How do you cover a greasy patch of protein when its rim carries positive charge? This site offers leucine, isoleucine, methionine and phenylalanine side chains, bordered by arginines and loops with exposed backbone, and a binder has to get along with all of them.

Our target is a Gfo/Idh/MocA-like oxidoreductase N-terminal domain-containing protein from Mycolicibacterium: MSDLRVAVLGVGVMGADHVARISSRISGARVTVVNDFVTEKAEQIASETPGCRAVSDPLDAIADSDVDAVVLATPGSTHEKQLLACLEHAKPVMCEKPLTTDVSTSLEIVRREAELARPLIQVGFMRRFDEEYMALKTLLDSGELGAPLVMH

We start from a helical minibinder of 70 residues: SPRPLTQEQIVVLHYIQLFMEMGDPTPEQEEEARRLLRETARRLEREGASEREIRRELYRVVRDFYEANR

The predicted pose of the binder on its target:
């Protein structure tokens, strides 16, 4: 049984904690790729993590055929591009909140995911009870998003 | 084309999500969560559920476990 190979994008305090905990505490998974816009931070984490390498471009981590799943611990403003890449490459992604910083962008991402044979995006549990995220999923599931609302 | 994940890898994927949210679960919580996820996936497969249905239900199991133990 081969381990799930995880890329962690963003290795600030929270992302580095994810790397350490996944690598040391979760049987069946290992972190193989890390990225941070502060290159030295990613290189340090990779050097401390067996079998892990740092990459300079987060999109390269997402496209890597040796990566099975992605954790997004980057700033929320960077999520849109990274989530779209995860959808394009059919990579499961665990995304720290917020999904994105813009409602219309979030709707498009959820819509594109809904067209897939399997769900790819998991948002943090605090986000799961987030009224905005749940309302977007409900609206898309209902089919109401594209219909005009008639005011009386 | 995406590389398909095994059922155990799908279980691990959902357990990672739980682990990231709960912090440091106790060994008993970890054992129970993994068992519940495996049992749920196996049951739904026997019932002929689609992969989409299985992943959706596993996410519900993770959410409910988190709420019960936070």
């Amino acid at each position: 049984m081969s381990d799930l190979r995880v890329a962690v994008l963003g290795v600030g305090v929270m992302g580095a904690d994810h790397v350490a905990r996944i690598s040391s505490r979760i049987s069946g998974a290992r972190v193989t790729v890390v990225n941070d816009f502060v290159t030295e931070k990613a290189e340090q984490i990779a050097s401390e993590t067996p079998g892990c390498r740092a990459v300079s471009d987060p999109l390269d981590a997402i496209a890597d055929s040796d990566v099975d799943a992605v954790v997004l611990a980057t700033p929320g403003s960077t999520h849109e591009k990274q989530l779209l890449a995860c959808l394009e490459h059919a990579k499961p992604v665990m995304c720290e909140k917020p999904l994105t910083t813009d409602v219309s962008t979030s709707l498009e991402i959820v819509r594109r995911e809904a067209e897939l044979a399997r769900p790819l995006i998991q948002v943090g549990f605090m986000r799961r009870f987030d009224e905005e995220y749940m309302a977007l999923k409900t609206l898309l599931d209902s089919g109401e998003l594209g219909a005009p609302l008639v005011m009386h | 084309s995406p590389r398909p994940l095994t059922q155990e890898q799908i279980v691990v994927l959902h357990y990672i999500q739980l682990f990231m949210e709960m912090g440091d679960p106790t060994p008993e919580q970890e054992e129970e969560a993994r068992r519940l996820l495996r049992e749920t996936a196996r049951r739904l497969e026997r019932e002929g559920a689609s992969e989409r249905e299985i992943r959706r239900e596993l996410y519900r199991v993770v959410r409910d476990f988190y709420e019960a133990n936070r």

All the structures and binding outcomes here come from computation, and none is measured. Each new design is made from, and compared with, the best so far, which I call the working design.

Let's begin in the binder's first helix, with alanine in place of Val12, a valine that rests against target Leu4 and Gly28. Predicted affinity falls. Alanine only grazes that surface, so it is probably too small for the space. We keep valine.

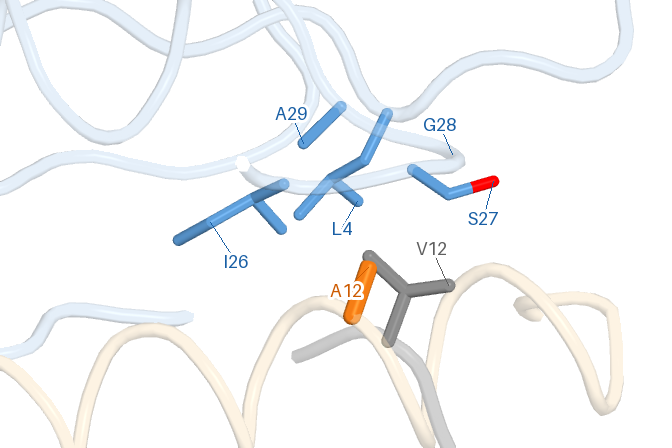
Alanine in place of Val12 near target Leu4 and Gly28, with the old side chain gray, the new one orange and target residues blue. Each close-up shows one of several predicted models, with close polar atoms joined by dashes; a bond that most other predictions lack is treated as absent in the text.

Now take tryptophan in place of Leu18, together with arginine in place of Tyr59. The leucine, in the first helix, has no lasting target contact. The tyrosine, in the third, lies against target Gln122 and Phe125 and hydrogen-bonds to the backbone of Val123. This is a better predicted binder. Trp18 also stays clear of the target, while Arg59 meets target Pro119 and hydrogen-bonds to the backbone of Ile121, despite the like charge of target Lys137 nearby. Those contacts may help, but we cannot separate the edits. Both enter the working design.

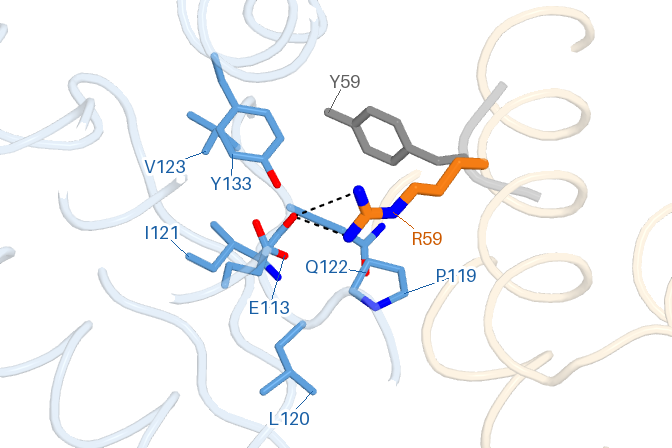
Arginine in place of Tyr59, beside target Pro119, Ile121, Gln122 and Val123.

On this background we again put alanine in place of Val12, which still touches target Leu4 and Gly28. Predicted binding is weaker. Alanine reaches Leu4 but gives up Gly28, again suggesting that the position needs more bulk.

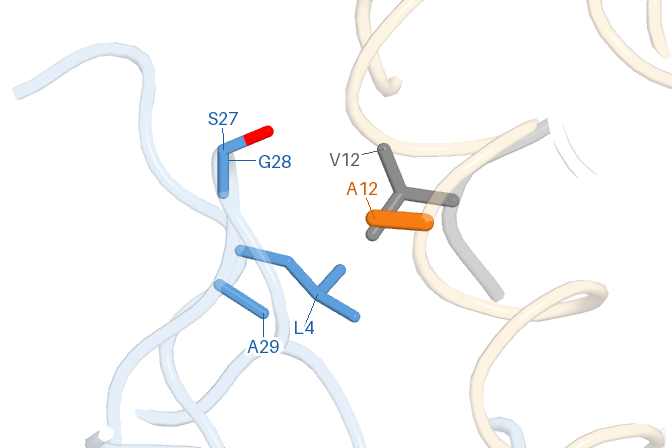
Alanine in place of Val12, with target Leu4, Ser27, Gly28 and Ala29.

Next come alanine in place of Pro2 and alanine in place of Glu51. The proline, in the binder's opening loop, touches target Ala90, and the glutamate, in the third helix, forms a salt bridge with target Arg118. Predicted affinity hardly moves. Ala2 sits against target Ala90 and Lys91, while Ala51 has no steady partner. The bridge seems dispensable, unless one edit offsets the other. Neither is kept.

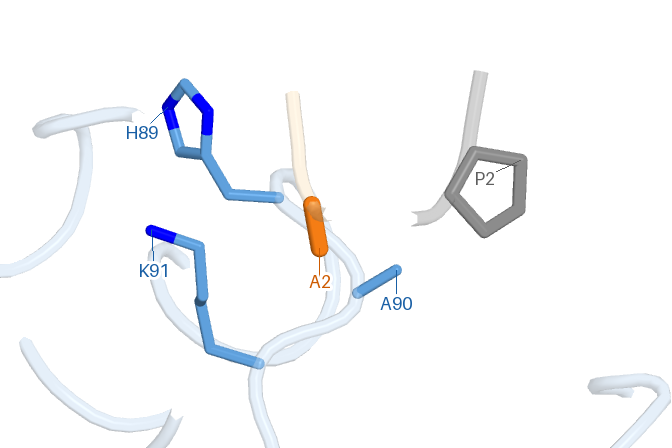
Alanine in place of Pro2 near target Ala90 and Lys91, with the old binder overlaid on the new pose.

What about tyrosine in place of Glu30? This glutamate reaches from the second helix to form a salt bridge with target Arg25. Predicted affinity falls sharply. Tyrosine merely brushes target Arg25, Ile26 and Ser27, and the first helix loses packing against target Gly124 and Phe129. A neutral ring apparently cannot stand in for the charge pair, so glutamate stays.

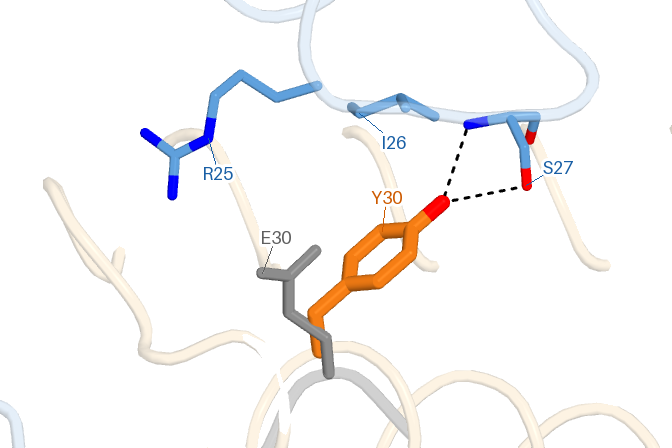
Tyrosine in place of Glu30, beside target Arg25, Ile26 and Ser27.

Consider threonine in place of Val12, with isoleucine in place of Val62. The former valine touches target Leu4 and Gly28, and the latter, in the third helix, touches target Phe129. Predicted binding is about the same. Both replacements preserve those contacts, and threonine adds target Ala29. Since threonine has valine's branched shape, size may matter more at position 12 than a purely hydrocarbon side chain. The working design stands.

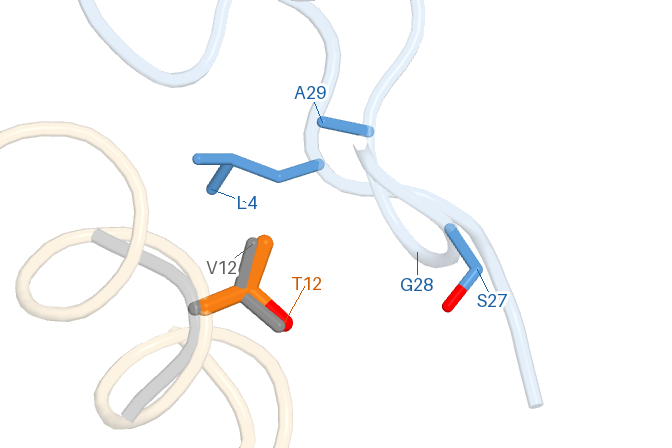
Threonine in place of Val12, among target Leu4, Gly28 and Ala29.

In the second helix we try tyrosine in place of Arg34, whose hydrogen bonds go to both the backbone and the side chain of target Ser27. The result is a poorer predicted binder. Tyrosine keeps only the backbone bond, and the third helix loses packing against target Arg118 and Phe129. Flexible arginine, with its several donors, probably suits this serine better, and we retain it.

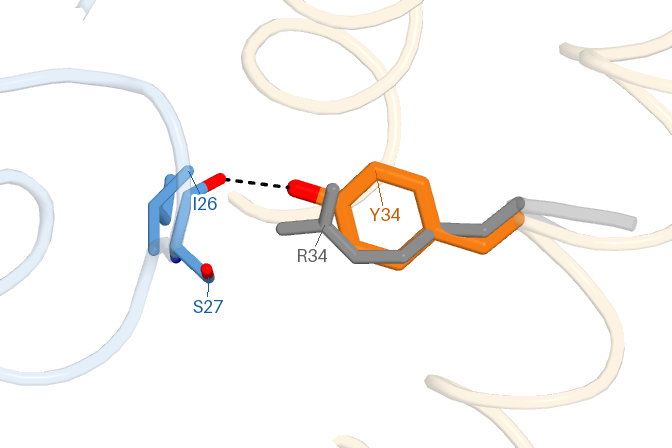
Tyrosine in place of Arg34, next to target Ile26 and Ser27.

Back in the opening loop, we put valine in place of Leu5, which nestles against target Leu4 and Asp68. Predicted binding is much weaker. Valine is hydrophobic too, but it makes no lasting contact, presumably because it is too short. Leucine stays.

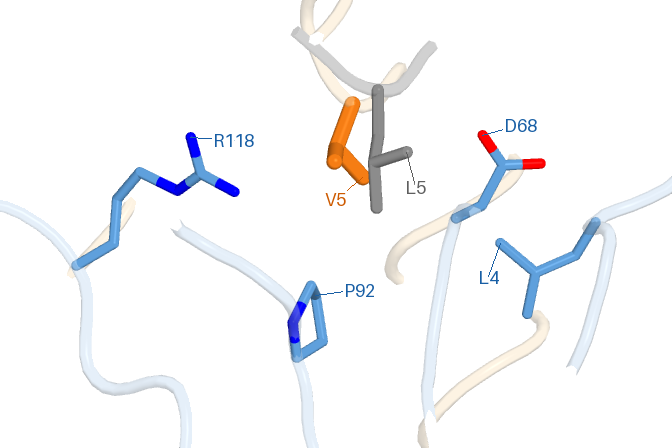
Valine in place of Leu5, with target Leu4, Asp68 and Pro92.

The next design has arginine in place of Glu21 and aspartate in place of Glu30. From the first helix, Glu21 lies against target Gly124, Phe125 and Phe129 and hydrogen-bonds to the backbone of Phe125 and Arg128. Glu30 pairs with target Arg25. Predicted affinity falls a long way. The new arginine touches target Phe125 and Met126 without those hydrogen bonds, and the aspartate loses the salt bridge, suggesting that charge needs sufficient reach. Either edit could be responsible, and both are dropped.

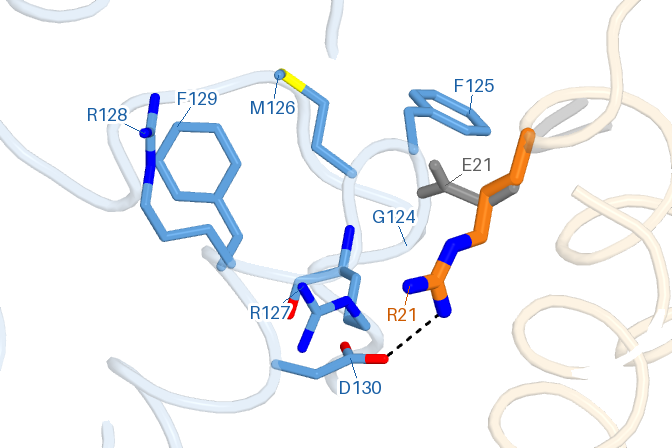
Arginine in place of Glu21, along the target stretch from Gly124 to Asp130.

Now we put isoleucine in place of Gln17, a first-helix residue touching target Gln122 and Phe129. There is little change in predicted affinity. Isoleucine finds target Met94 instead, perhaps an even trade, and we stay with glutamine.

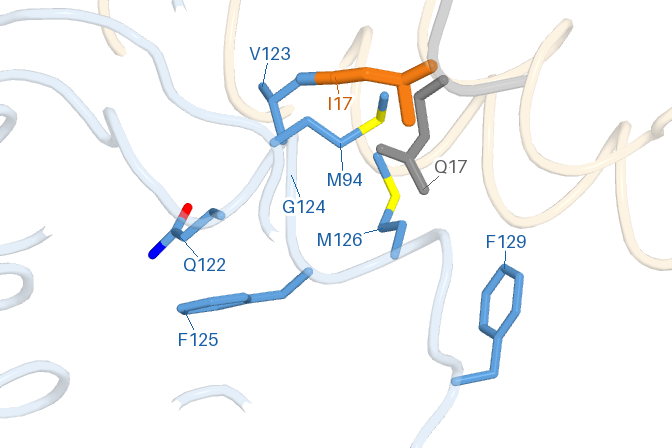
Isoleucine in place of Gln17, near target Met94, Gln122 and Phe129.

What happens with aspartate in place of Glu21, the residue that packs and hydrogen-bonds around target Phe125? Predicted binding holds roughly level. Aspartate retains only the hydrogen bond to the Phe125 backbone, so glutamate's other contacts may add little. The edit is not carried forward.

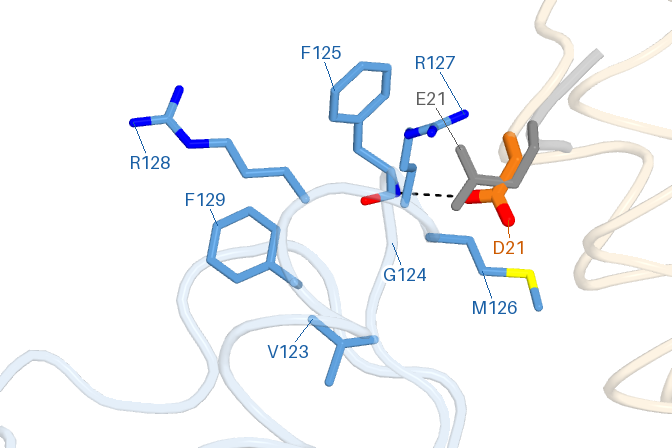
Aspartate in place of Glu21, with target Gly124, Phe125, Arg128 and Phe129.

Here is phenylalanine in place of Leu5, paired with leucine in place of Phe19. Leu5 touches target Leu4 and Asp68, while Phe19, in the first helix, lies against target Arg21, Arg25 and Ile26. This design is a far poorer predicted binder. Phe5 keeps the old partners and adds target Pro92, whereas Leu19 loses target Arg21. The cost might come from removing a ring beside an arginine or from crowding the loop. We keep neither edit.

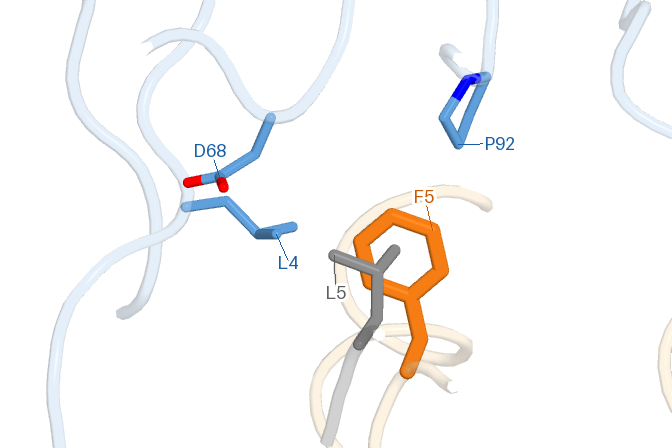
Phenylalanine in place of Leu5, beside target Leu4, Asp68 and Pro92.

We turn to isoleucine in place of Glu21 with tyrosine in place of Glu30, replacing the acids that engage the target's Phe125 loop and Arg25, respectively. Predicted binding is far weaker. Ile21 touches target Phe125 and Phe129 and makes a backbone-to-backbone hydrogen bond with Arg127. Tyr30 bonds to the backbone of target Arg25, but the salt bridge is gone. That tyrosine was very costly alone, so we need not blame isoleucine. Both glutamates remain.

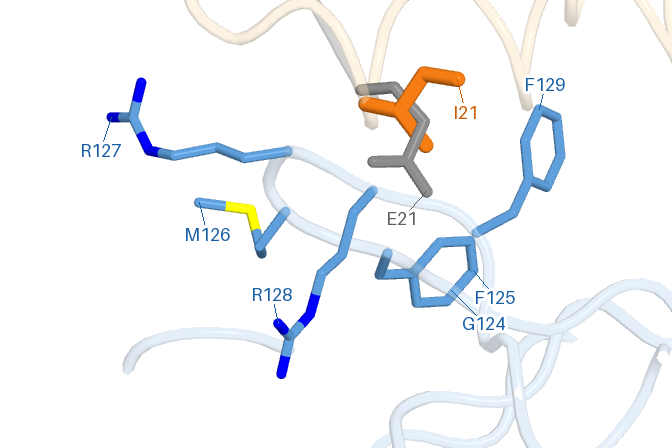
Isoleucine in place of Glu21, near target Phe125, Arg127 and Phe129.

Take lysine in place of Leu5 and aspartate in place of Glu51. The leucine contacts target Leu4 and Asp68, and the glutamate pairs with target Arg118. Predicted affinity falls steeply. Asp51 preserves its salt bridge, and Lys5 gains a salt bridge and a backbone hydrogen bond with target Asp68. However, both Lys5 and binder Val12 lose their hold on target Leu4. The polar gains probably fail to repay that hydrophobic loss, though neither edit is tested alone. Both are set aside.

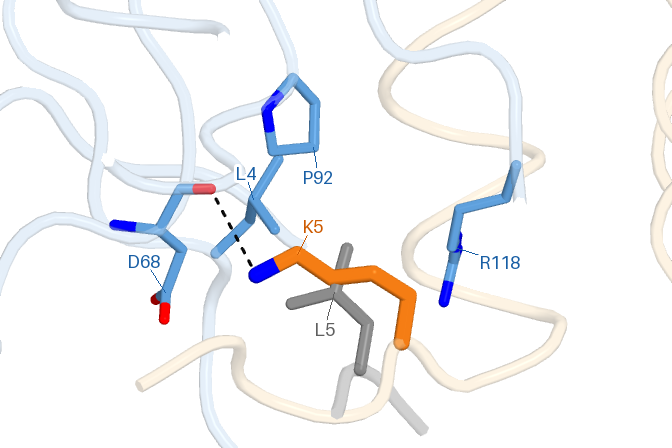
Lysine in place of Leu5, with target Leu4, Asp68 and Pro92.

In the third helix we put aspartate in place of Arg55, which leans on target Arg118 and Pro119, bringing two positive charges close together. Predicted affinity rises. Aspartate only skims those residues, so the gain probably comes from relieving repulsion, perhaps with some attraction at a distance. This edit joins the working design.

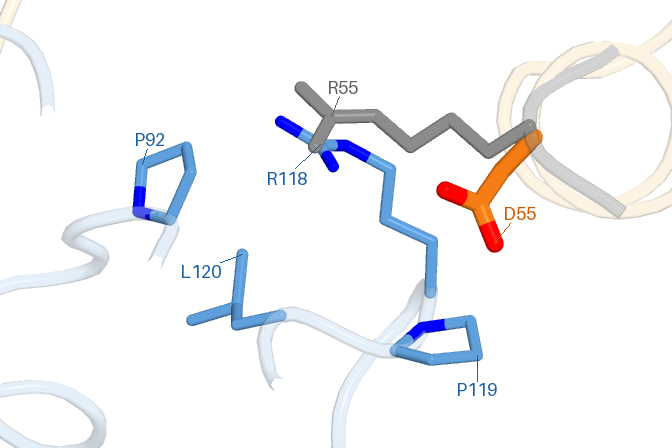
Aspartate in place of Arg55, beside target Arg118 and Pro119.

Next is tryptophan in place of Tyr15, a first-helix ring resting on target Ile26. We get a much poorer predicted binder. Tryptophan scarcely meets Ile26, and target Arg25 loses its salt bridge to binder Glu30 and its hydrogen bond to the backbone of binder Pro25. The larger ring may unsettle this whole edge, so tyrosine stays.

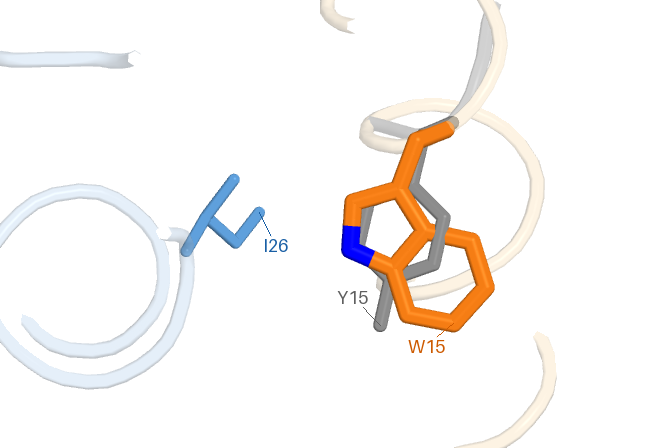
Tryptophan in place of Tyr15, next to target Ile26.

At the binder's tail we try alanine in place of Arg70, which has no steady contact with the target. Predicted binding is essentially unchanged. Alanine has none either, consistent with a position outside the interface, and the edit is not adopted.

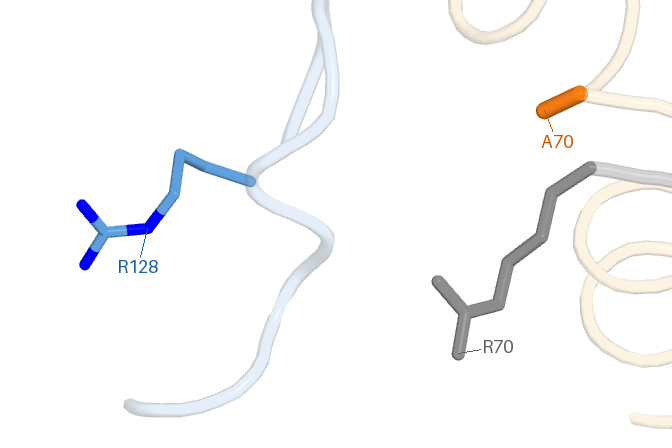
Alanine in place of Arg70, with target Arg128.

The best design overall therefore carries tryptophan in place of Leu18, aspartate in place of Arg55 and arginine in place of Tyr59. It is a far better predicted binder than the start, and its interface is modelled with confidence.

Here is its sequence: SPRPLTQEQIVVLHYIQWFMEMGDPTPEQEEEARRLLRETARRLEREGASEREIDRELRRVVRDFYEANR

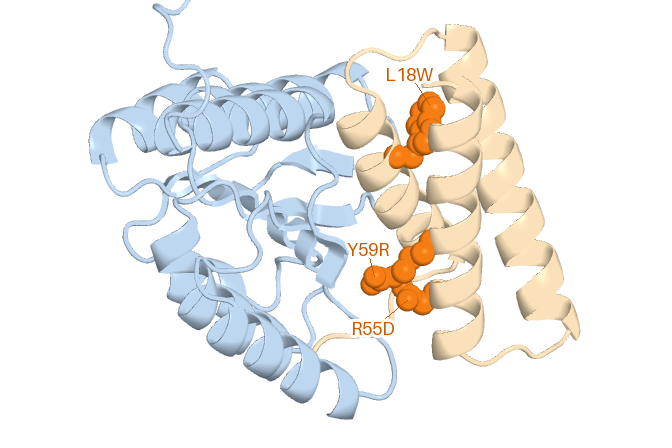
The whole final complex, with the target pale blue, the binder pale orange and the side chains that differ from the start as orange spheres.

So what does this target want? The predictions favor well-fitted packing around target Leu4, with leucine at binder position 5 and a valine-sized side chain at 12. They favor keeping binder Tyr15, and less certainly Phe19, against target Ile26. Binder Leu13, Ile16 and Met20 complete the hydrophobic face, though no edit tests them.

At the rim, the predictions favor a full-length glutamate at binder position 30 for target Arg25, arginine at 34 for target Ser27, and aspartate over arginine at 55, near target Arg118. Either acid serves at binder position 21, bonding to the backbone of target Phe125. Arginine at 59 is favored too, though only tested alongside tryptophan at 18.

The things to avoid, by these predictions, are shrinking binder positions 5 and 12, enlarging the ring at 15, giving up the salt bridge from 30, and putting positive charge at 55.